The target is a Mn-dependent transcriptional regulator from Caldisphaera.

Target sequence: MSVHIKRRGISISLEEYLTTILKEGGNNNWIRFGNIAKSLGTTQASVTEAMQKLAKDGYIYYFPYKGVRLTNKGNELASSIVEKENEIKNLLIRIGVDEKESEDIACILEHKISDNAVKKLKEFVNKCVSDKNF

Starting minibinder sequence: QLFPTPPKNYADFRARYLAELRGQIREYLEANGIEPTEENIERYIPGDVEELIRFAYRIYLEDLAQ

This is the structural model for those sequences.
């Protein structure tokens, strides 16, 4: 068993693949597997496996020699994830975390945090922090 | 959307899918220095292309139903 692979890497969730496709313009354009692999720091073999799962569940179209593009279902899910990421990022900025760190944390946290927890955090921040920031 | 106008049926979808695929194969061959003859294009069509088209059509129909 290769310990360095398991300790250094975290499996890229299918949600991260979807949001990456959206951020690359996959709601309107075809995105090549190589670009996805580069963006996520992973192998084309891993991308192929993930794209097969996403296509099977109806989140993407696949076209040989061209790549992948979001279905309406895929776009709706990816968009909702990105909207939640942006909400978390903005809350972190309001409490004083810099933009880059806020973005990094929001990307990770979105996959773990419930909509209710985000709501509660937003309510707390609104009570304790002025809406006028920087 | 996936195509400029909605395909009328499976046969229309299949024809458009194949036309697009052949265009992409031509670009691939040209980028790799292979003359895009009909024989060469046919060689690069995936062996499971009919399964790929049926799968894509199912996804397309599901997408329309949303």
């Amino acid at each position: 068993m290769s310990v360095h692979i398991k300790r250094r890497g975290i499996s890229i969730s299918l949600e991260e693949y979807l949001t990456t496709i959206l951020k690359e313009g996959g709601n309107n354009n075809w995105i090549r597997f190589g670009n996805i692999a580069k963006s996520l720091g992973t192998t084309q073999a891993s991308v192929t496996e993930a794209m097969q799962k996403l296509a099977k569940d109806g989140y993407i179209y696949y076209f040989p020699y061209k790549g992948v593009r979001l279905t309406n279902k895929g776009n709706e899910l990816a968009s909702s994830i990105v909207e939640k990421e942006n909400e978390i990022k903005n809350l972190l900025i309001r409490i004083g975390v810099d933009e880059k760190e806020s973005e990094d944390i929001a990307c990770i946290l979105e996959h773990k945090i419930s909509d209710n927890a985000v709501k509660k955090l937003k309510e707390f921040v609104n009570k304790c922090v002025s809406d006028k920031n920087f | 959307q996936l195509f400029p106008t909605p395909p009328k049926n499976y046969a229309d979808f299949r024809a458009r899918y194949l036309a697009e695929l052949r265009g992409q194969i031509r670009e691939y061959l040209e980028a790799n220095g292979i003359e895009p003859t009909e024989e060469n294009i046919e060689r690069y069509i995936p062996g499971d292309v009919e399964e790929l088209i049926r799968f894509a059509y199912r996804i397309y129909l599901e997408d329309l139903a949303q």

All structures and all shifts in binding described here are computed, and none has been checked by measurement.

## Step 1: E20L, Y44R, Y60H

Binder E20 rests on target F63 and forms a salt bridge with target K66. Binder Y44 makes a backbone hydrogen bond to target Y65, and binder Y60 grazes target Y61. Compared with the parent, here the starting design, the binder carrying these changes shows a predicted loss of affinity. No reliable bound structure emerges. Leucine cannot keep the salt bridge, which may contribute, and the parent stays.

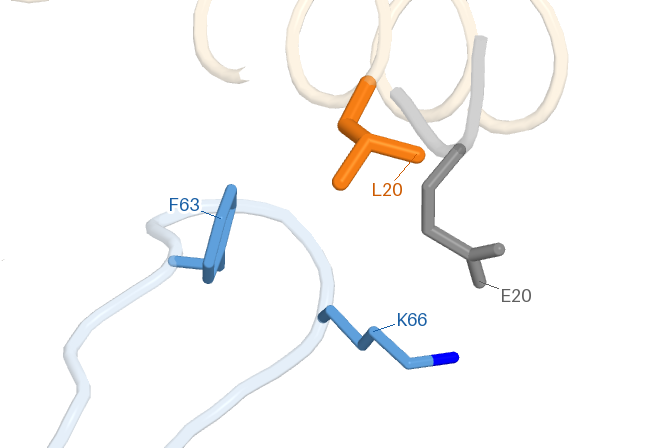
E20L beside target F63 and K66, with the old side chain gray, the new one orange and target residues blue. Each close-up shows one of several predicted models, with close polar atoms joined by dashes; a bond that most other predictions lack is treated as absent in the text.

## Step 2: I25Y, F55Q

Binder I25 in helix 1 lies against target Y65, and binder F55 in helix 3 covers target A55 and K56. With both changes installed, the design is predicted to be a far inferior binder. Its placement is uncertain. Extra bulk at 25 or a polar amide at 55 could spoil nonpolar packing, and neither is kept.

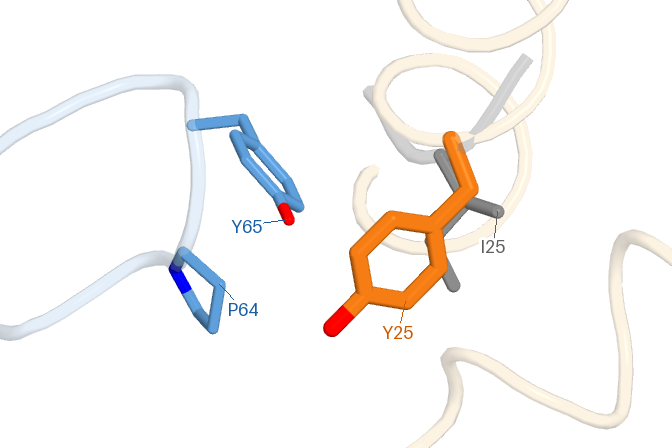
I25Y with target P64 and Y65, the old binder overlaid on the new pose.

## Step 3: E30L

Binder E30, in helix 1, has no lasting contact with the target. With the parent as the baseline, E30L keeps predicted affinity about level. Leucine does not engage the target either, which probably explains the lack of effect. The change is not adopted.

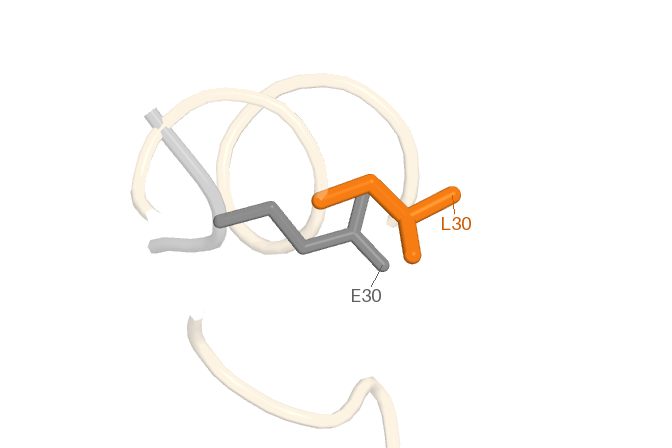
E30L, with no target residue near enough to draw.

## Step 4: L21M

Binder L21 in helix 1 nestles against target F63, P64 and Y65, where a strand runs into a loop. It would seem from the prediction that L21M leaves affinity lower. The complex cannot be modelled with confidence. Both residues are hydrophobic, so branched leucine may simply fit better than longer, more flexible methionine. Leucine stays.

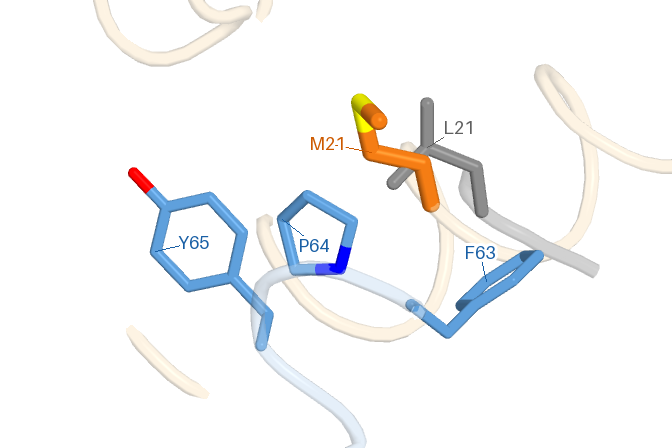
L21M beside target F63, P64 and Y65.

## Step 5: K8E, Y44H, F55I

Binder K8 is a loop residue without a steady partner on the target. Binder Y44 in helix 2 hydrogen-bonds through its backbone to target Y65, and binder F55 lies on target A55 and K56. With these changes, the binder may well bind more avidly, according to the prediction.

Binder H44 keeps the backbone bond and E8 remains unengaged. Binder I55 only brushes target A55, while binder L52 gains contact with target P64. A smaller hydrophobe at 55 might let helix 3 settle better, but no single change can be credited. This design becomes the parent.

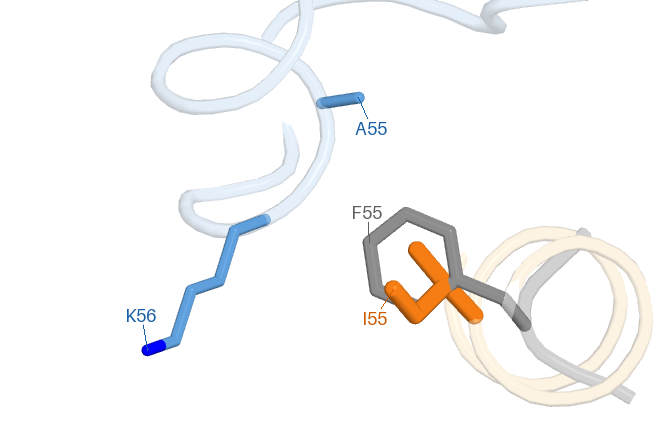
F55I beside target A55 and K56.

## Step 6: Y28I, Y60W, D63S

Binder Y28 leans on target Y65, and binder Y60 just reaches target Y61. Binder D63, late in helix 3, sits against target Y61, T71 and N72, hydrogen-bonding to Y61 and the N72 backbone. When these changes enter the parent, predicted binding is greatly weakened. No dependable pose is found. Serine may be too short to replace the aspartate's bonds, though either aromatic change could also hurt. All three are dropped.

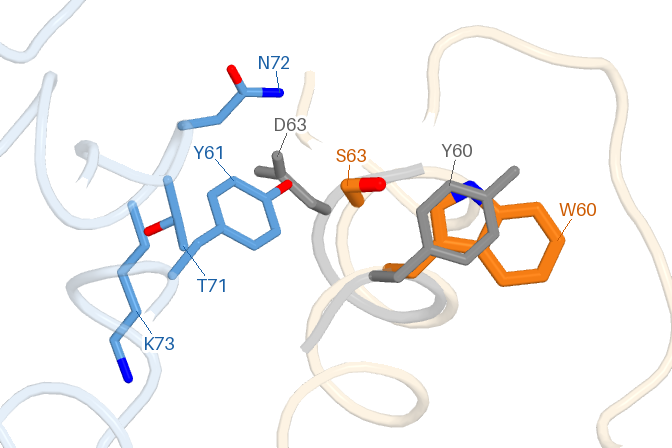
D63S and Y60W with target Y61, T71, N72 and K73.

## Step 7: Q24N, E62R

Binder Q24 in helix 1 touches target K66, while binder E62 in helix 3 has no regular contact. Compared with the parent, the binder carrying both changes shows a computed gain in affinity.

Binder N24 skims target F63, P64, Y65 and K66. Binder R62 lies against target G58 and K73 and hydrogen-bonds to target T71 and the G58 backbone. These contacts may outweigh the repulsion from target K73, although the shorter side chain at 24 could also matter. Both changes carry forward.

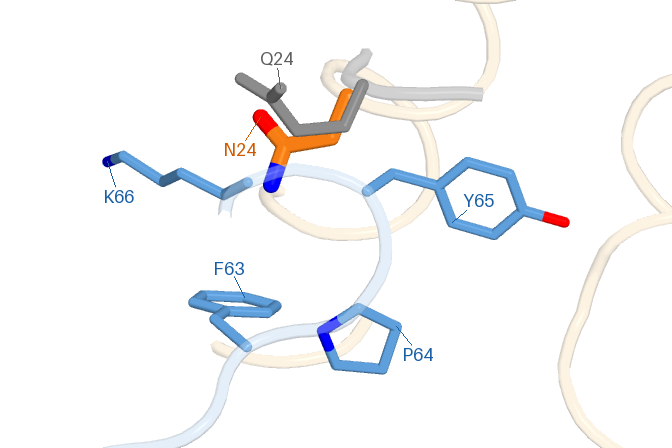
Q24N beside target F63, P64, Y65 and K66.

## Step 8: E30L

In the current parent, binder E30 still makes no steady target contact. With E30L installed, the design is expected to prove an inferior binder. Leucine again finds no partner, so the contacts explain neither the loss nor the difference from step 3. Glutamate stays.

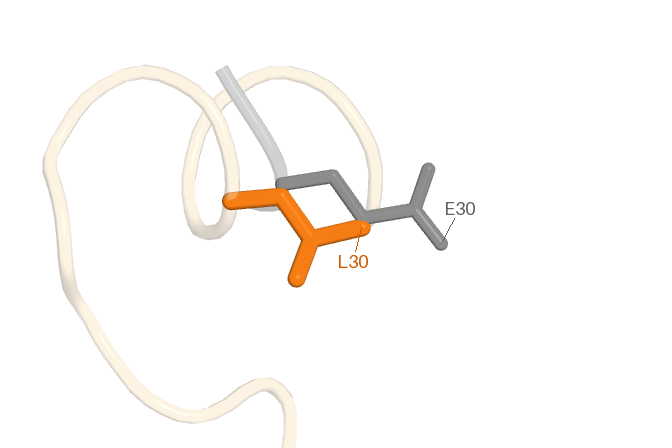
E30L, with no target residue within drawing range.

## Step 9: Y17A, L21A, D63A

Binder Y17 and L21 both meet target F63, and the leucine also meets target P64. Binder D63 hydrogen-bonds to target Y61. With the parent as the baseline, the three alanines sharply lower predicted affinity. The resulting placement is unreliable, so any new neighbours mean little. Trimming both helices probably removes nonpolar packing and a polar anchor together. The parent is retained.

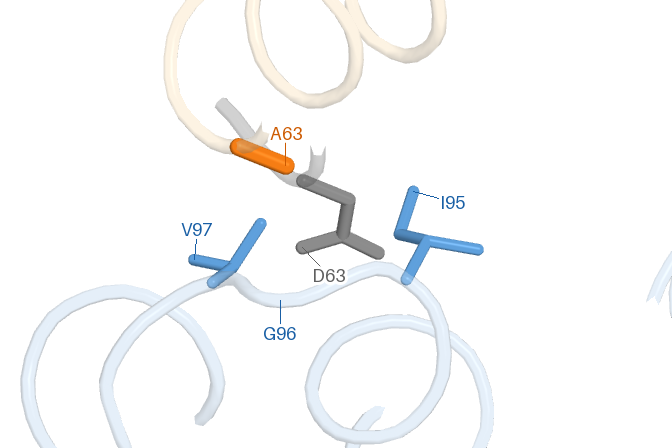
D63A with target I95, G96 and V97, the old binder overlaid on the new pose.

## Step 10: D12E, L21M

Binder D12 in helix 1 does not steadily touch the target, and binder L21 rests on target F63 and P64. It would seem that the pair leaves computed affinity much lower.

Binder E12 stays unengaged, and M21 keeps target P64 but loses F63. New contacts appear from binder L2 to target W30, binder Y17 to the target Y62 backbone, and binder N24 to target Y65, without compensating. Given step 4, methionine is the likelier cause, though D12E may add to it. Neither is kept.

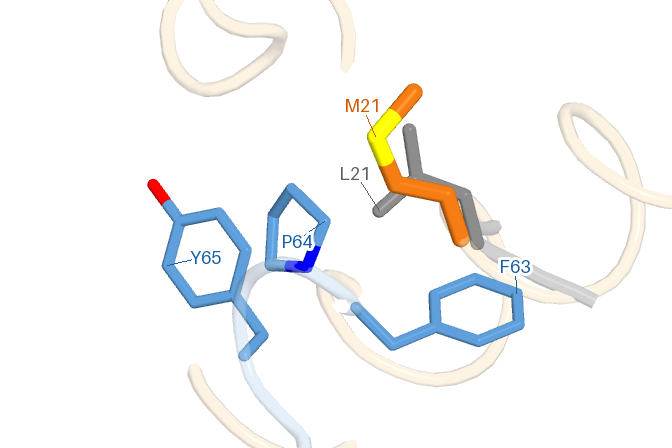
L21M with target F63, P64 and Y65.

## Step 11: I59A

Binder I59 in helix 3 presses against target G58, Y61 and T71. When I59A is introduced into the parent, predicted binding is improved.

Binder A59 still touches target Y61 and adds a backbone hydrogen bond to it. Binder D63 regains its packing against target Y61 and T71 and its bond to the N72 backbone, while binder R62 loses both hydrogen bonds. The small methyl group probably lets helix 3 sit in a way that suits the aspartate. This design becomes the parent.

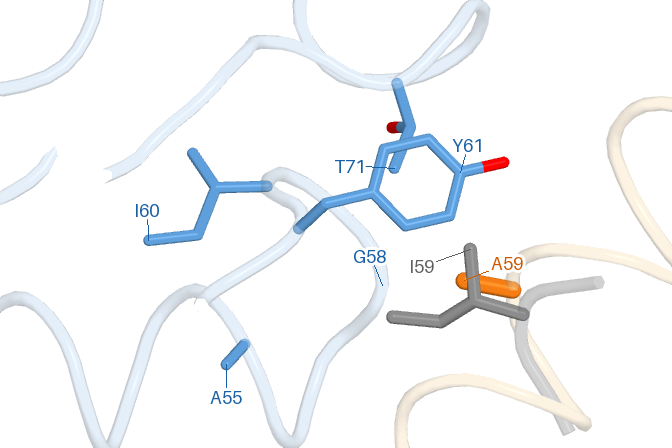
I59A among target A55, G58, I60, Y61 and T71.

## Step 12: L52R, D63N

Binder L52 in helix 3 lies on target Y62 and P64, and binder D63 engages target Y61, T71 and N72. Compared with the parent, the binder carrying these changes shows a large predicted loss of affinity. No trustworthy pose results. Arginine brings charge to a nonpolar patch, and asparagine removes charge beside a backbone amide, so either could be responsible. Both are discarded.

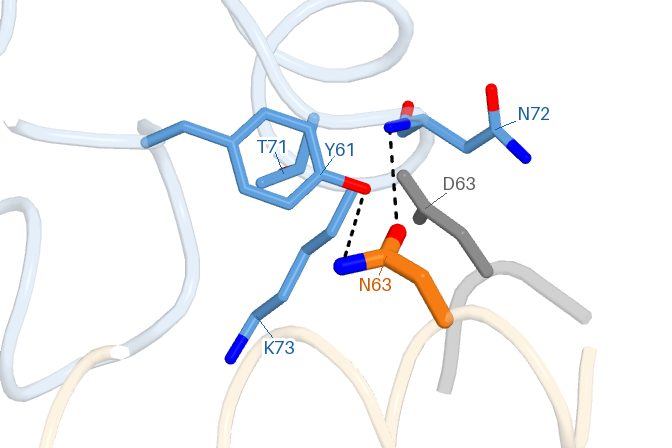
D63N beside target Y61, T71, N72 and K73.

## Step 13: L52F, D63N

Binder L52 again starts on target Y62 and P64, with binder D63 bonded to target Y61 and the N72 backbone. With this pair installed, the design is predicted to be a much poorer binder.

Binder F52 touches target Q52 and Y62 but not P64. Binder N63 keeps only the bond to target Y61, and binder R62 no longer holds its charge near target K73. Asparagine probably accepts hydrogen bonds less well than aspartate here, but the bulkier ring may share the blame. The parent stays.

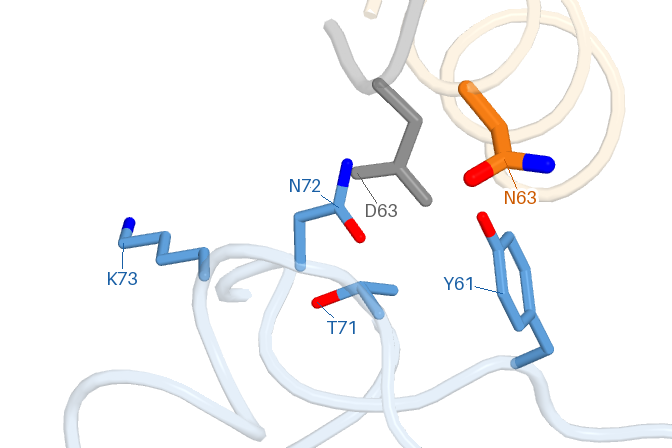
D63N with target Y61, T71, N72 and K73.

## Step 14: Y28L, A59M, Q66L

Binder Y28 contacts target Y65, binder A59 sits on target Y61, and the binder's terminal Q66 touches and hydrogen-bonds to target N72. Against the parent baseline, these changes greatly lower modelled affinity.

Binder L28 still meets target Y65, but binder L66 hardly reaches target N72. Binder M59 spreads over target G58, I60 and Y61 without the backbone bond. Binder I55 loses target A55, and binder D63 loses its packing against target Y61 and T71. Bulk at 59 may prop helix 3 away, consistent with step 11, though its effect is not isolated here. Nothing carries forward.

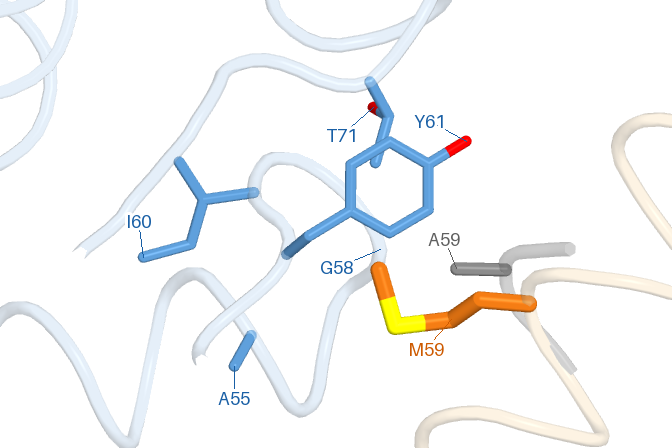
A59M among target A55, G58, I60, Y61 and T71.

## Step 15: N24K, R62E

Binder N24 lightly touches target F63 through K66, and binder R62 lies against the like-charged target K73. With these changes, the prediction is that the binder may well bind just as before. Binder K24 rests on target K66, and binder E62 has no steady contact. Either both positions matter little in this parent or the effects cancel. The parent is unchanged.

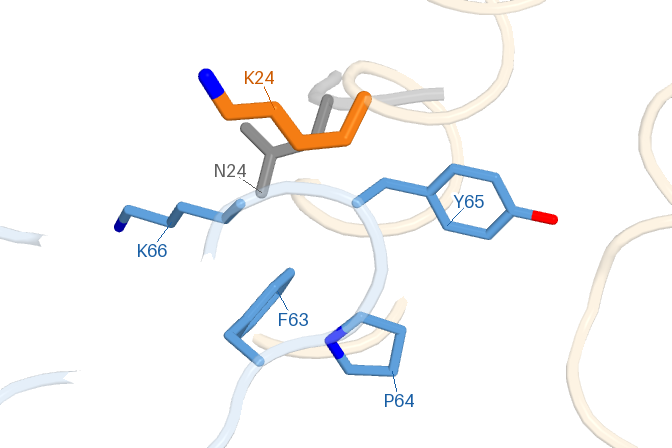
N24K beside target F63, P64, Y65 and K66.

## Step 16: Y17F, I55K, R62L

Binder Y17 lies on target F63, binder I55 on target A55 and K56, and binder R62 on target K73. When the three changes are introduced, computed binding is severely weakened.

Binder F17 keeps its contact, but K55 and L62 both disengage. Binder L21 loses target F63, and binder Q66 loses its bond to target N72. Binder L2 picks up target W30 and Y61, and binder N24 picks up target K66. Lysine at 55 is a plausible culprit, since it replaces a hydrophobe with a positive charge near target K56. All three are dropped.

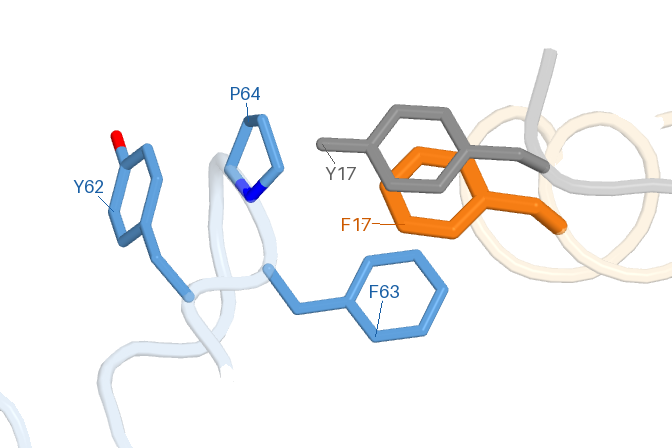
Y17F beside target Y62, F63 and P64.

## Step 17: I25K, A56P, D63N

Binder I25 meets target Y65, binder A56 grazes target Y61, and binder D63 engages target Y61, T71 and N72. It would seem that these changes leave predicted affinity far lower. The binder cannot be placed confidently. Proline may distort helix 3, while the other changes could weaken a nonpolar contact and the polar anchor. None is retained.

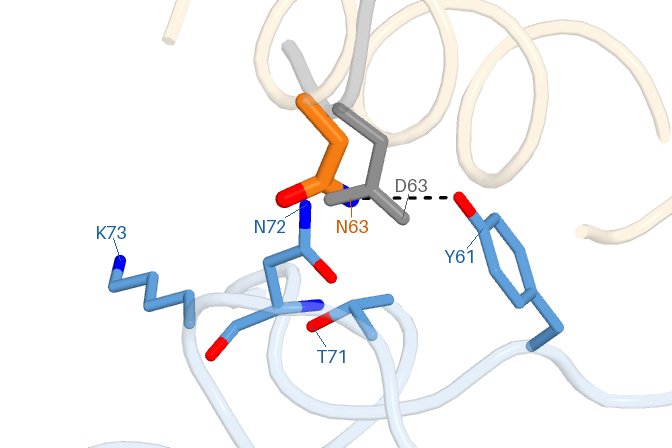
D63N near target Y61, T71, N72 and K73.

## Step 18: E20A, N24Q, P46A

Binder E20 touches target F63 and pairs with target K66, binder N24 skims the same stretch, and binder loop residue P46 rests on target P64. With these changes, the binder may well bind far less avidly, as modelled. The pose is uncertain. Losing the salt bridge would fit step 1, but the other two changes cannot be excluded. The parent stays.

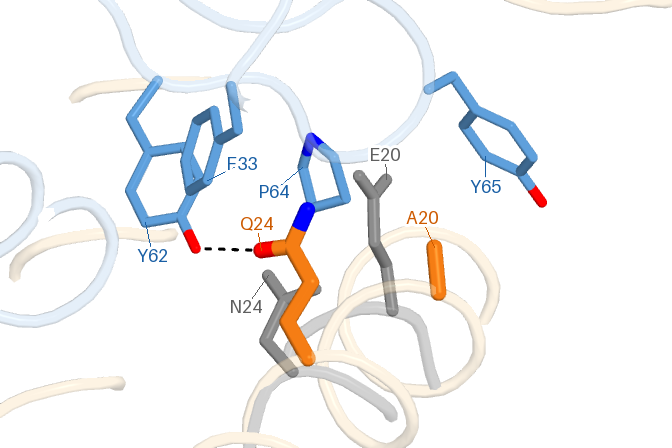
N24Q and E20A with target F33, Y62, P64 and Y65, the old binder overlaid on the new pose.

## The final design

The best design is the one from step 11, carrying K8E, Q24N, Y44H, F55I, I59A and E62R. It is predicted to bind far better than the start, and its interface is modelled with confidence.

Final sequence: QLFPTPPENYADFRARYLAELRGNIREYLEANGIEPTEENIERHIPGDVEELIRIAYRAYLRDLAQ

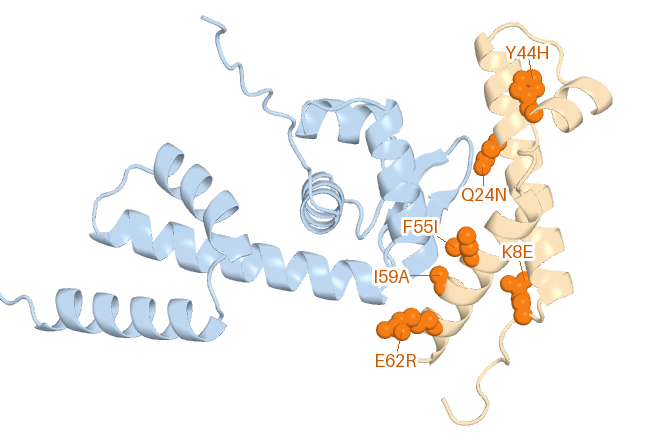
The whole final complex, with the target pale blue, the binder pale orange and side chains that differ from the start as orange spheres.

## What this target wants

The predictions favor nonpolar and aromatic cover for target Y62 through Y65, supplied by binder Y17, L21, I25, Y28, P46 and L52. Binder E20 adds a salt bridge to target K66, and position 44 adds a backbone bond to target Y65 as either tyrosine or histidine. Within this group, only the preference for leucine over methionine at 21 is tested alone.

Along binder helix 3, they favor a hydrophobe such as isoleucine at 55, a small alanine at 59 against target Y61, and aspartate at 63 bonding to target Y61 and the N72 backbone. Every design replacing that aspartate is predicted to be far worse, although each also carries other changes. Binder positions 24 and 62 appear more tolerant.

The predictions argue against bulk at binder position 59 and methionine at 21. With less certainty, because the changes come in groups, they also disfavor polar or charged side chains at 25, 52 and 55, proline within helix 3, and removal of the acids at 20 and 63.